User: The target is a DUF3791 domain-containing protein from Parabacteroides: MTLEEKKMEFVVFCIENVAEQLNELPENIYSRLNNLGLIDDLLFDCYEVLHTQSKQHITEDIILALKNREKGEISQ

The starting antibody Fv, numbered sequentially along each chain, is: VH: QVQLVQSGAEVKKPGASVKVSCKAFGYTFTLVIMHWVRQAPGQGLEWVGWIFPFARETRYAQKFQGRVTMTRDTSISTAYMELSRLRSDDTAVYYCARRSFDPNLPRYSWGQGTMVTVSS VL: DIQMTQSPSSVSASVGDRVTIACQASQYVYNRVNWYQQRPGKAPQLLIYKASNLESGVPSRFSGSGSGTDFTLTINSLQPEDFATYYCQQGFSLPLTFGGGTKLEIK

Backbone model:
């Protein structure tokens, strides 16, 4: 797999795991992350350092990042 | 707004080490990357590495691997870059650059630079 | 490592001119190219990210374009403060790498 393909596979992996943990549809998780720019800026662009984390660790950290960014966006 | 203030200029002999600090002022989210970039006199920009606390990771350009250590102290909002076994071609201005994932802040804020001169 | 080849290495221009600076990546980098401006004695400042997006506070006379391997920074109607050195940088793959720079000088 090319680096790009690995990055895209990682993005899908993260979305599915977050969706499972929050008991939400993957499409909804994608939309929330994408609206905050976290698909490209975090998951895709930081793949090389993030993919080495455990499944549980990265899933929990993404959930925390999502909630913190949504709170900041709303307070605007 | 986030302001980055770096430690002052350093003059070192070959074989010594230098530790440059970069302190962030202002309110920030914790989801950030701190880059270190250097520029030798009259030359272009060269990425040294980054520290990414969210990922609990540091990464260095190959030429610095084994000689550079990047750390941070969150209690004082300060990042550090330490470069060891200095040689004359390490003479450069060293910049920290903070990459923010907060959409309400500039994507990058840069420190003023720290001149490190390595001379015998 | 991905090499970023920047051209020209220098350009002389007058206030009001339109200037185009090119950058070529040695491998496909999608739109993950940033452009920086560096005035003499100052830190670099981000102008353009993801090939075409302006950073906050950057004047609209700056624009970026390109995808894949070929990227362009355009400055329309040069102002006195635009005489500086410009760098492209790829953000697709570690290590992050910069172009060699383009020095924009007043004619």
């Amino acid at each position: 797999m090319t680096l790009e393909e690995k990055k895209m596979e990682f993005v899908v992996f993260c979305i599915e795991n977050v969706a499972e943990q929050l008991n939400e549809l993957p499409e909804n998780i994608y939309s929330r992350l994408n609206n905050l720019g976290l698909i490209d800026d975090l998951l895709f662009d930081c793949y090389e350092v993030l993919h080495t984390q455990s499944k549980q660790h990265i899933t929990e950290d993404i959930i925390l990042a999502l909630k913190n960014r949504e709170k900041g966006e709303i307070s605007q | 707004q986030v302001q980055l203030v770096q430690s002052g200029a350093e003059v070192k002999k070959p074989g010594a080490s230098v530790k440059v600090s970069c302190k962030a002022f202002g309110y920030t989210f914790t989801l950030v990357i701190m880059h270190w970039v250097r520029q030798a006199p009259g030359q272009g920009l060269e990425w040294v590495g980054w520290i990414f606390p969210f990922a609990r990771e540091t990464r260095y350009a190959q030429k610095f691997q084994g000689r550079v250590t990047m750390t941070r102290d969150t209690s004082i909002s300060t990042a550090y870059m330490e470069l060891s076994r200095l040689r004359s071609d390490d003479t450069a201005v060293y910049y920290c650059a903070r990459r923010s994932f907060d959409p309400n802040l500039p994507r990058y804020s840069w420190g003023q630079g720290t001149m490190v001169t390595v001379s015998s | 490592d991905i090499q970023m080849t920047q051209s020209p290495s220098s350009v002389s221009a007058s206030v009001g001119d339109r200037v185009t600076i090119a950058c070529q990546a040695s491998q496909y980098v999608y739109n993950r190219v940033n452009w920086y401006q560096q005035r003499p004695g100052k830190a670099p400042q981000l102008l353009i990210y993801k090939a075409s997006n302006l950073e906050s506070g950057v004047p609209s006379r700056f624009s970026g374009s390109g995808s894949g391997t070929d990227f362009t920074l355009t400055i329309n109607s040069l102002q006195p403060e635009d005489f500086a050195t410009y760098y492209c940088q790829q953000g697709f793959s570690l290590p992050l790498t910069f172009g060699g720079g383009t020095k924009l000088e007043i004619k």

Model: All structures and outcomes here are computed predictions, untested by experiment.

User: As a first step, is heavy-chain F29→D a downgrade from the starting design?

Model: No, it is a large predicted upgrade. F29 has no steady target contact, whereas D29 forms a salt bridge with target R69. That charge pairing probably outweighs the loss of heavy-chain P103's packing against R69. This variant becomes the reference, on which further mutations are made.

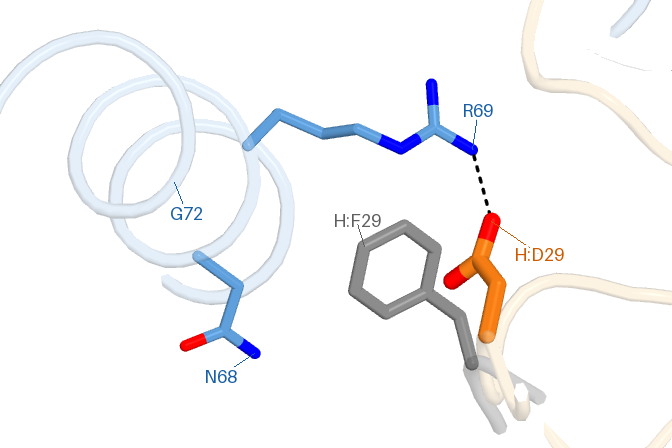
Heavy-chain F29→D near target R69, with the old side chain gray, the new one orange and target residues blue. Only one of the repeated predictions is pictured each time, with dashes for its possible hydrogen bonds; the discussion ignores those that don't recur across predictions.

User: Is the heavy-chain L31→G variant predicted to be the better binder?

Model: No, far worse. L31 rests against target L42, and glycine has no side chain to keep that hydrophobic contact. It may also loosen the loop. L31 stays.

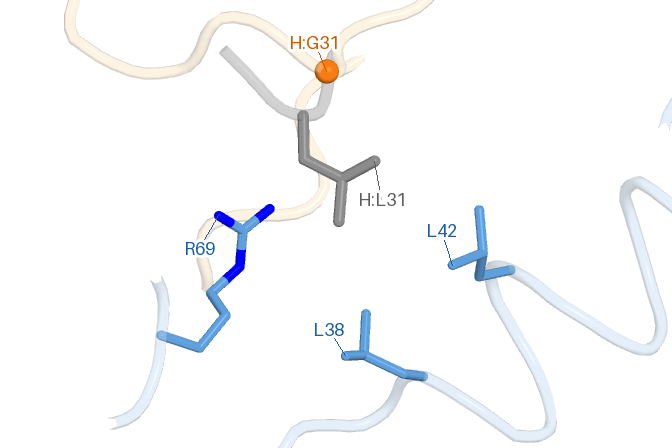
Heavy-chain L31→G with target L38, L42 and R69.

User: Is binding preserved with heavy-chain D29→F and D102→G together?

Model: No, predicted binding falls sharply. In the reference, D29 pairs with target R69 and D102 packs against it; the variant cannot be placed reliably on the target. Undoing the first step could explain the drop, so the effect of D102→G is unknown. Neither is kept.

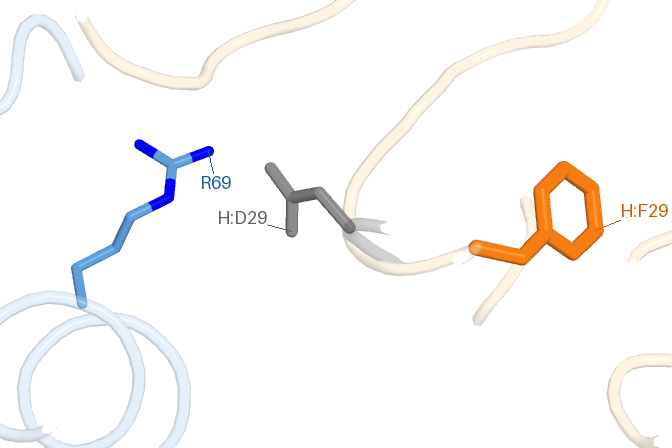
Heavy-chain D29→F near target R69, with the variant laid onto the reference pose.

User: Is light-chain R32→H favourable or unfavourable for binding?

Model: Strongly unfavourable, as modelled. R32 forms salt bridges with target D40 and D45 and lies against F44. Histidine, shorter and mostly uncharged, only grazes target K7 and D45, and heavy-chain R59 loses its packing on target V49. This acidic patch seems to need the long, positive side chain, and R32 stays.

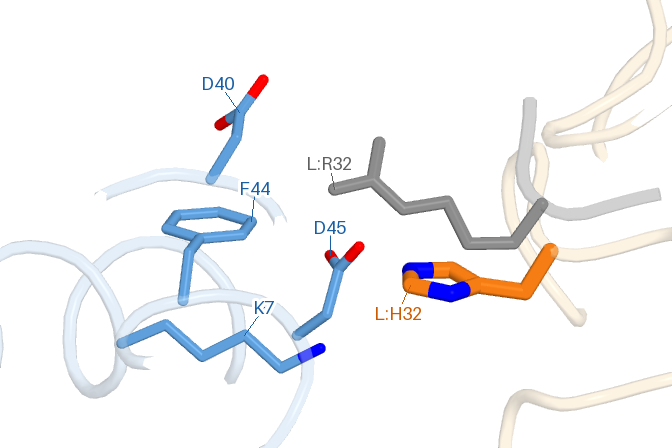
Light-chain R32→H with target K7, D40, F44 and D45.

User: Tag light-chain S93→H as better, worse or a tie.

Model: A predicted tie. Serine only brushes target E48, while histidine hydrogen-bonds to it and packs against both it and target L3. The added contacts bring no clear gain, so the reference stands.

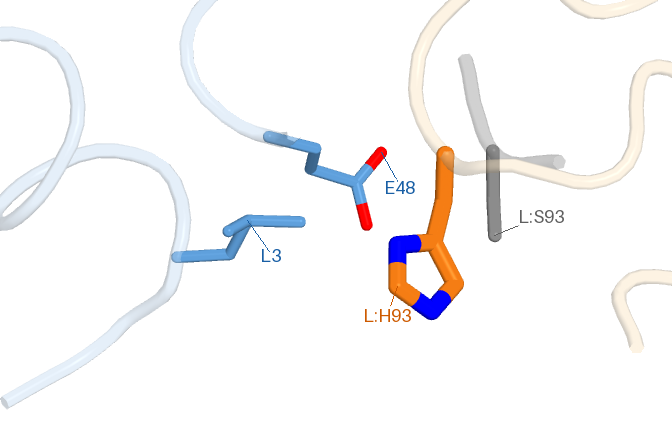
Light-chain S93→H with target L3 and E48.

User: Should heavy-chain D29→R with F52→H be considered a downgrade?

Model: Yes, a large predicted one, and the variant has no dependable pose. Arginine replaces the acidic partner of target R69 with a like charge, while histidine puts a polar ring where F52 meets target L42, C46 and V49. Either could hurt, and this step cannot separate them. Both are dropped.

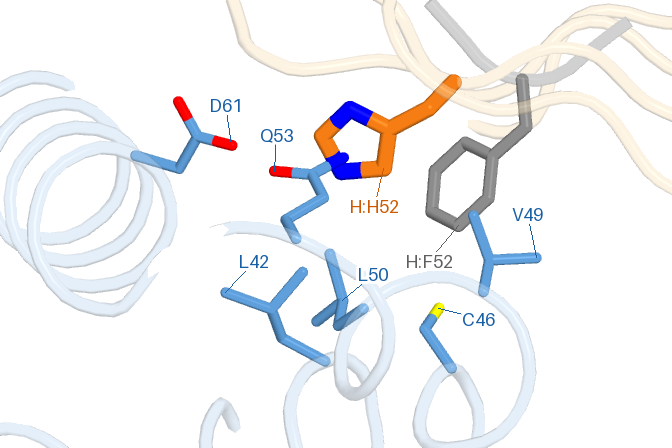
Heavy-chain F52→H with target residues including L42, C46 and V49.

User: Does heavy-chain F54→M give the better predicted binder?

Model: No, a comparable one. Methionine keeps the ring's contacts with target L42, L50, D61 and I62, though not I58. Heavy-chain F52 gains packing on target L50, while heavy-chain E57 loses it on target V49. A flexible hydrophobic side chain appears adequate, but the reference keeps F54.

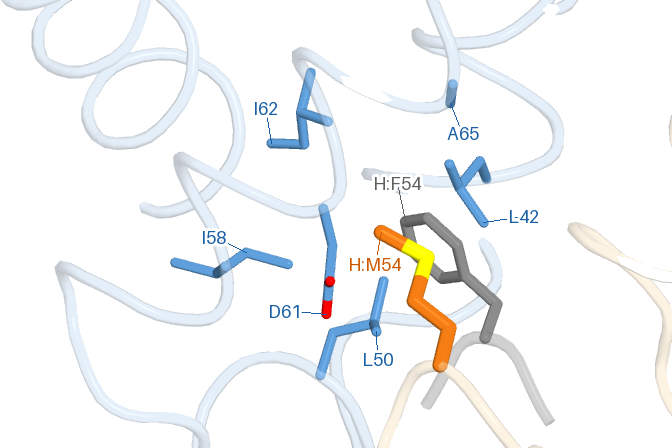
Heavy-chain F54→M with target residues including L42, L50, I58 and I62.

User: Is binding preserved with heavy-chain I33→L and W50→I?

Model: Preserved and greatly improved, in the prediction. Position 33 only skims target C46 either way, and I50 makes much lighter contact with target V49 than W50 does. Heavy-chain F52 now reaches target L50 and heavy-chain R59 hydrogen-bonds to target T52, while heavy-chain F54 and A55 lose their packing on target I58 and V49, respectively. Less bulk may let neighbouring residues settle better, though this step alone cannot credit either mutation. Both enter the reference.

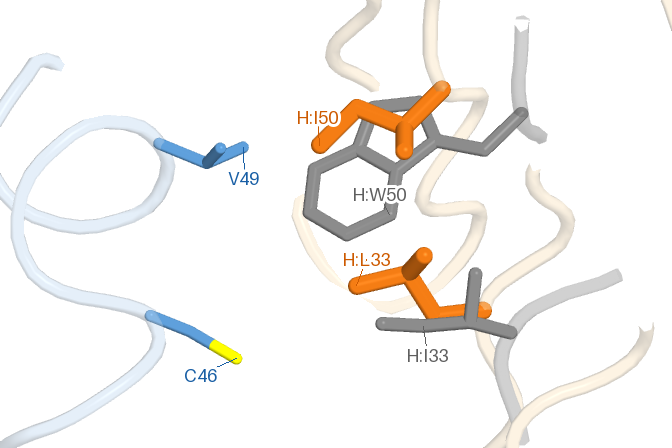
Heavy-chain W50→I and I33→L with target C46 and V49.

User: Is heavy-chain F54→R with light-chain S93→Y favourable or unfavourable?

Model: Strongly unfavourable, by prediction. R54 forms a salt bridge with target D61 but gives up the ring's packing on L42, L50, D61 and I62. Y93 packs against target L3, which serine only grazes. Among other shifts, heavy-chain F52 loses target C46, and heavy-chain R59 loses its bond to target T52. Putting a charge in a hydrophobic patch is a plausible cause, but the mutations are not separated. Neither is kept.

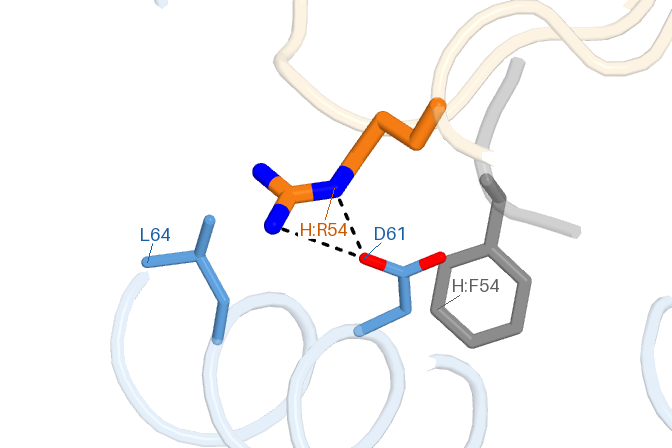
Heavy-chain F54→R with target D61 and L64, the old binder laid onto the new pose.

User: Better, worse or a tie for heavy-chain D29→S?

Model: Predicted worse. Serine loses the salt bridge to target R69, and new contacts from heavy-chain F54 to target A65 and heavy-chain R59 to the target V49 backbone do not compensate. With both serine and phenylalanine behind aspartate, the negative charge seems to matter. D29 stays.

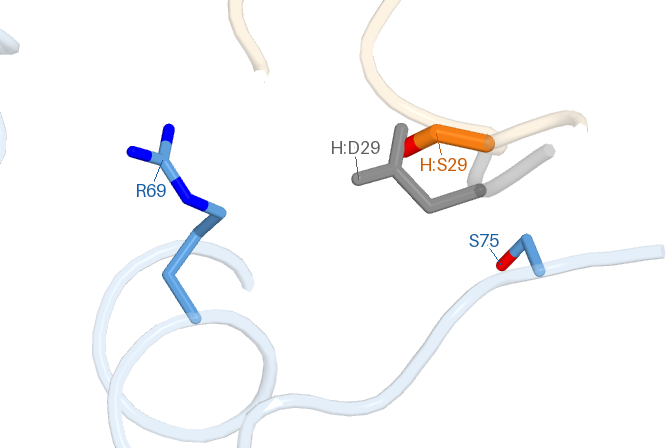
Heavy-chain D29→S with target R69 and S75.

User: Is heavy-chain I50→W a downgrade from the reference?

Model: Yes, a large computed downgrade. Tryptophan packs against target V49 again, but the hydrogen bond from heavy-chain R59 to target T52 disappears. This isolates position 50, where the bulky ring may hinder its neighbours despite touching the target more. I50 stays.

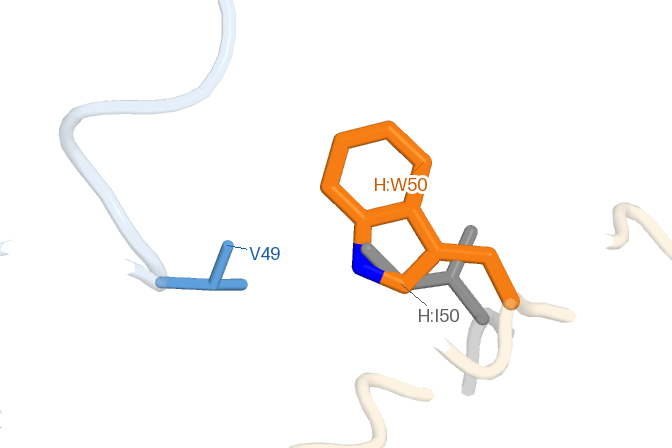
Heavy-chain I50→W beside target V49.

User: Is the heavy-chain L33→I variant predicted to bind better?

Model: No, about equally. Both isomers only skim target C46. Together with the previous step, this attributes the earlier pair's gain to heavy-chain W50→I. The reference retains L33.

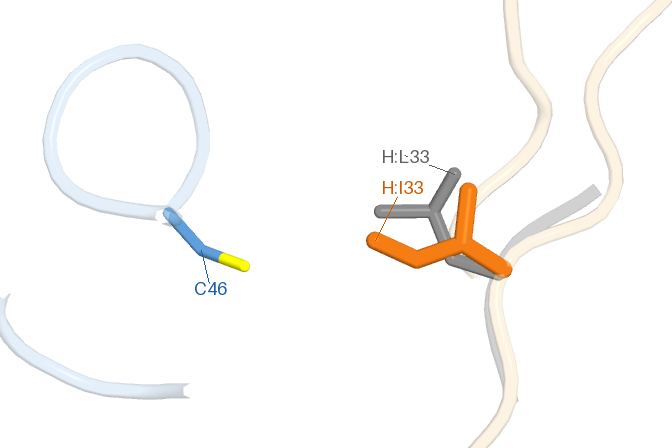
Heavy-chain L33→I beside target C46.

User: Does heavy-chain V32→I preserve binding?

Model: Yes, predicted binding is essentially unchanged. Neither residue makes steady contact with the target, so the extra carbon presumably has little to act on. V32 stays.

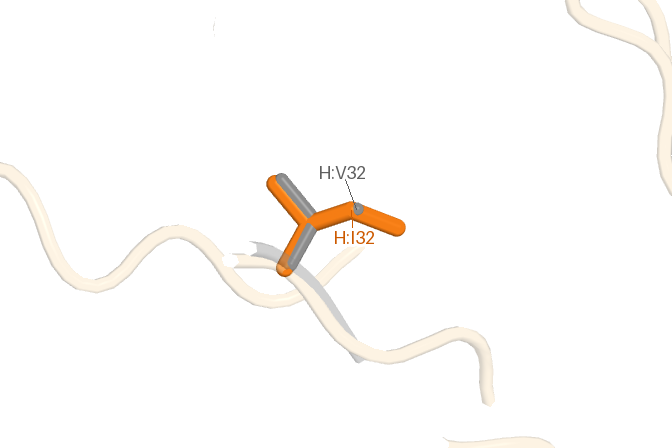
Heavy-chain V32→I, with no target residue close enough to draw.

User: State whether light-chain S93→M is favourable or unfavourable.

Model: Neither; it looks neutral in the prediction. Methionine packs against target L3, where serine only brushes L3 and E48, and heavy-chain R99 loses its packing on target D41. As with histidine, extra contact here earns nothing clear, and S93 stays.

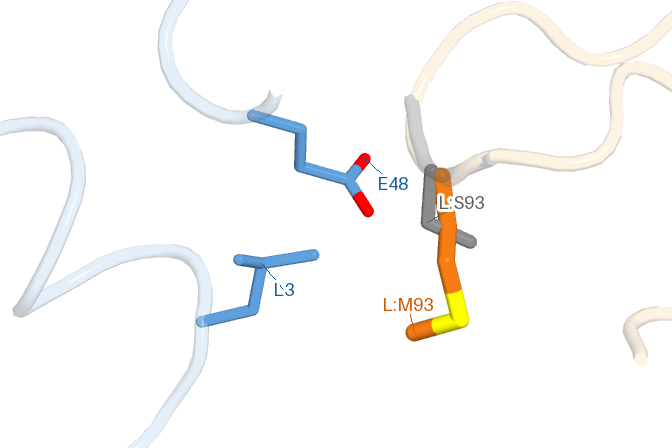
Light-chain S93→M with target L3 and E48.

User: Tag light-chain Y30→L as better, worse or a tie.

Model: Predicted better. Tyrosine lies against target E4, whereas leucine packs on target F44, and light-chain Y28 takes over E4 with packing and a hydrogen bond. The gain may come from giving each target residue a suitable partner, hydrophobic for F44 and hydrogen-bonding for E4. L30 joins the reference.

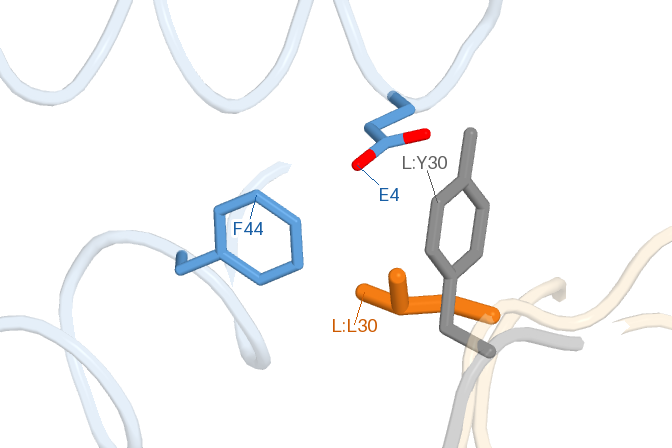
Light-chain Y30→L with target E4 and F44.

User: Would heavy-chain L31→I count as a downgrade?

Model: No, it is modelled as a lateral move. Isoleucine packs against target L42 as leucine does. Set beside the glycine result, this suggests that hydrophobic bulk matters more than its branching. L31 stays.

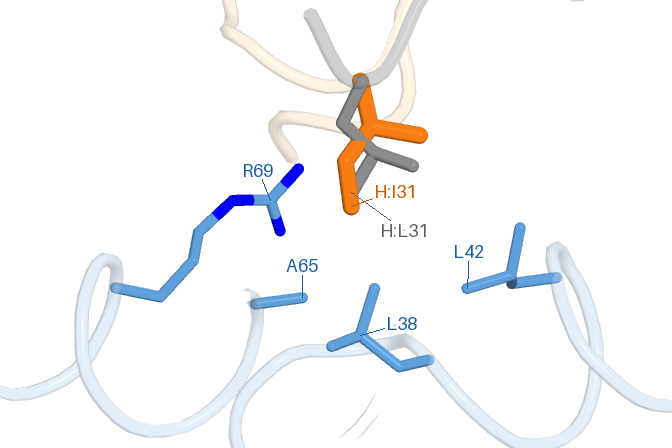
Heavy-chain L31→I with target L38, L42, A65 and R69.

User: Is light-chain L94→H predicted to give the better binder?

Model: No, a comparable one. Both residues pack against target E48 and hydrogen-bond to it through the backbone, which probably makes the side chain less important. The reference is unchanged.

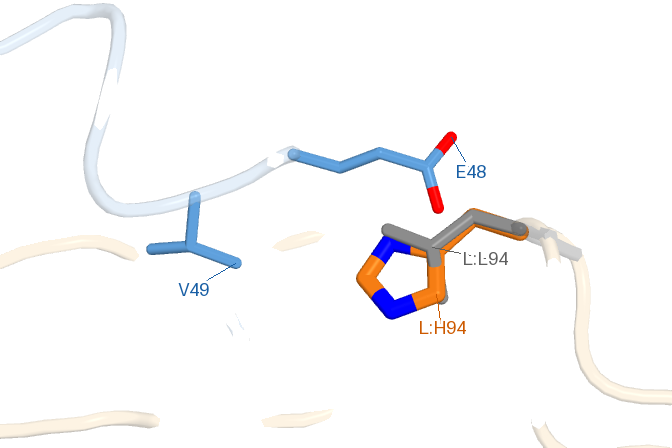
Light-chain L94→H with target E48 and V49.

User: Which design ranks best overall?

Model: The one carrying heavy-chain F29→D, I33→L and W50→I with light-chain Y30→L. It is predicted to bind far better than the start, with a confidently modelled interface: VH: QVQLVQSGAEVKKPGASVKVSCKAFGYTDTLVLMHWVRQAPGQGLEWVGIIFPFARETRYAQKFQGRVTMTRDTSISTAYMELSRLRSDDTAVYYCARRSFDPNLPRYSWGQGTMVTVSS VL: DIQMTQSPSSVSASVGDRVTIACQASQYVLNRVNWYQQRPGKAPQLLIYKASNLESGVPSRFSGSGSGTDFTLTINSLQPEDFATYYCQQGFSLPLTFGGGTKLEIK

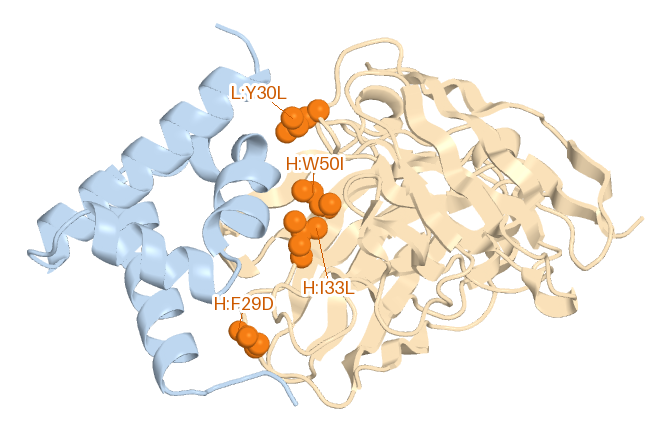
The final complex, with the target pale blue, the binder pale orange and side chains that differ from the start as orange spheres.

User: What does this target want from a binder?

Model: The predictions favour a hydrophobic centre flanked by matched charges. Heavy-chain L31, F52, F54 and F101 cover the patch formed by target L42, C46, V49 and L50, with isoleucine tolerated at 31 and methionine at 54. Light-chain L30 covers target F44, and light-chain F92 meets target L3, E4 and K7.

Around these, the favoured design sets an acid at heavy-chain 29 against target R69. Positive side chains, light-chain R32 and K50 and heavy-chain R99 and R107, face the target's acidic D40, D41 and D45, though of these four only R32 is varied. Heavy-chain 50 does better with isoleucine, apparently letting heavy-chain R59 reach target T52.

The predictions argue against glycine at heavy-chain 31, tryptophan at heavy-chain 50, and removing the charge at heavy-chain 29 or light-chain 32. Polar or charged replacements at heavy-chain 52 and 54 look risky, on evidence from paired mutations only. The single swaps at heavy-chain 32 and 33 and light-chain 93 and 94 change little, even when they add contacts.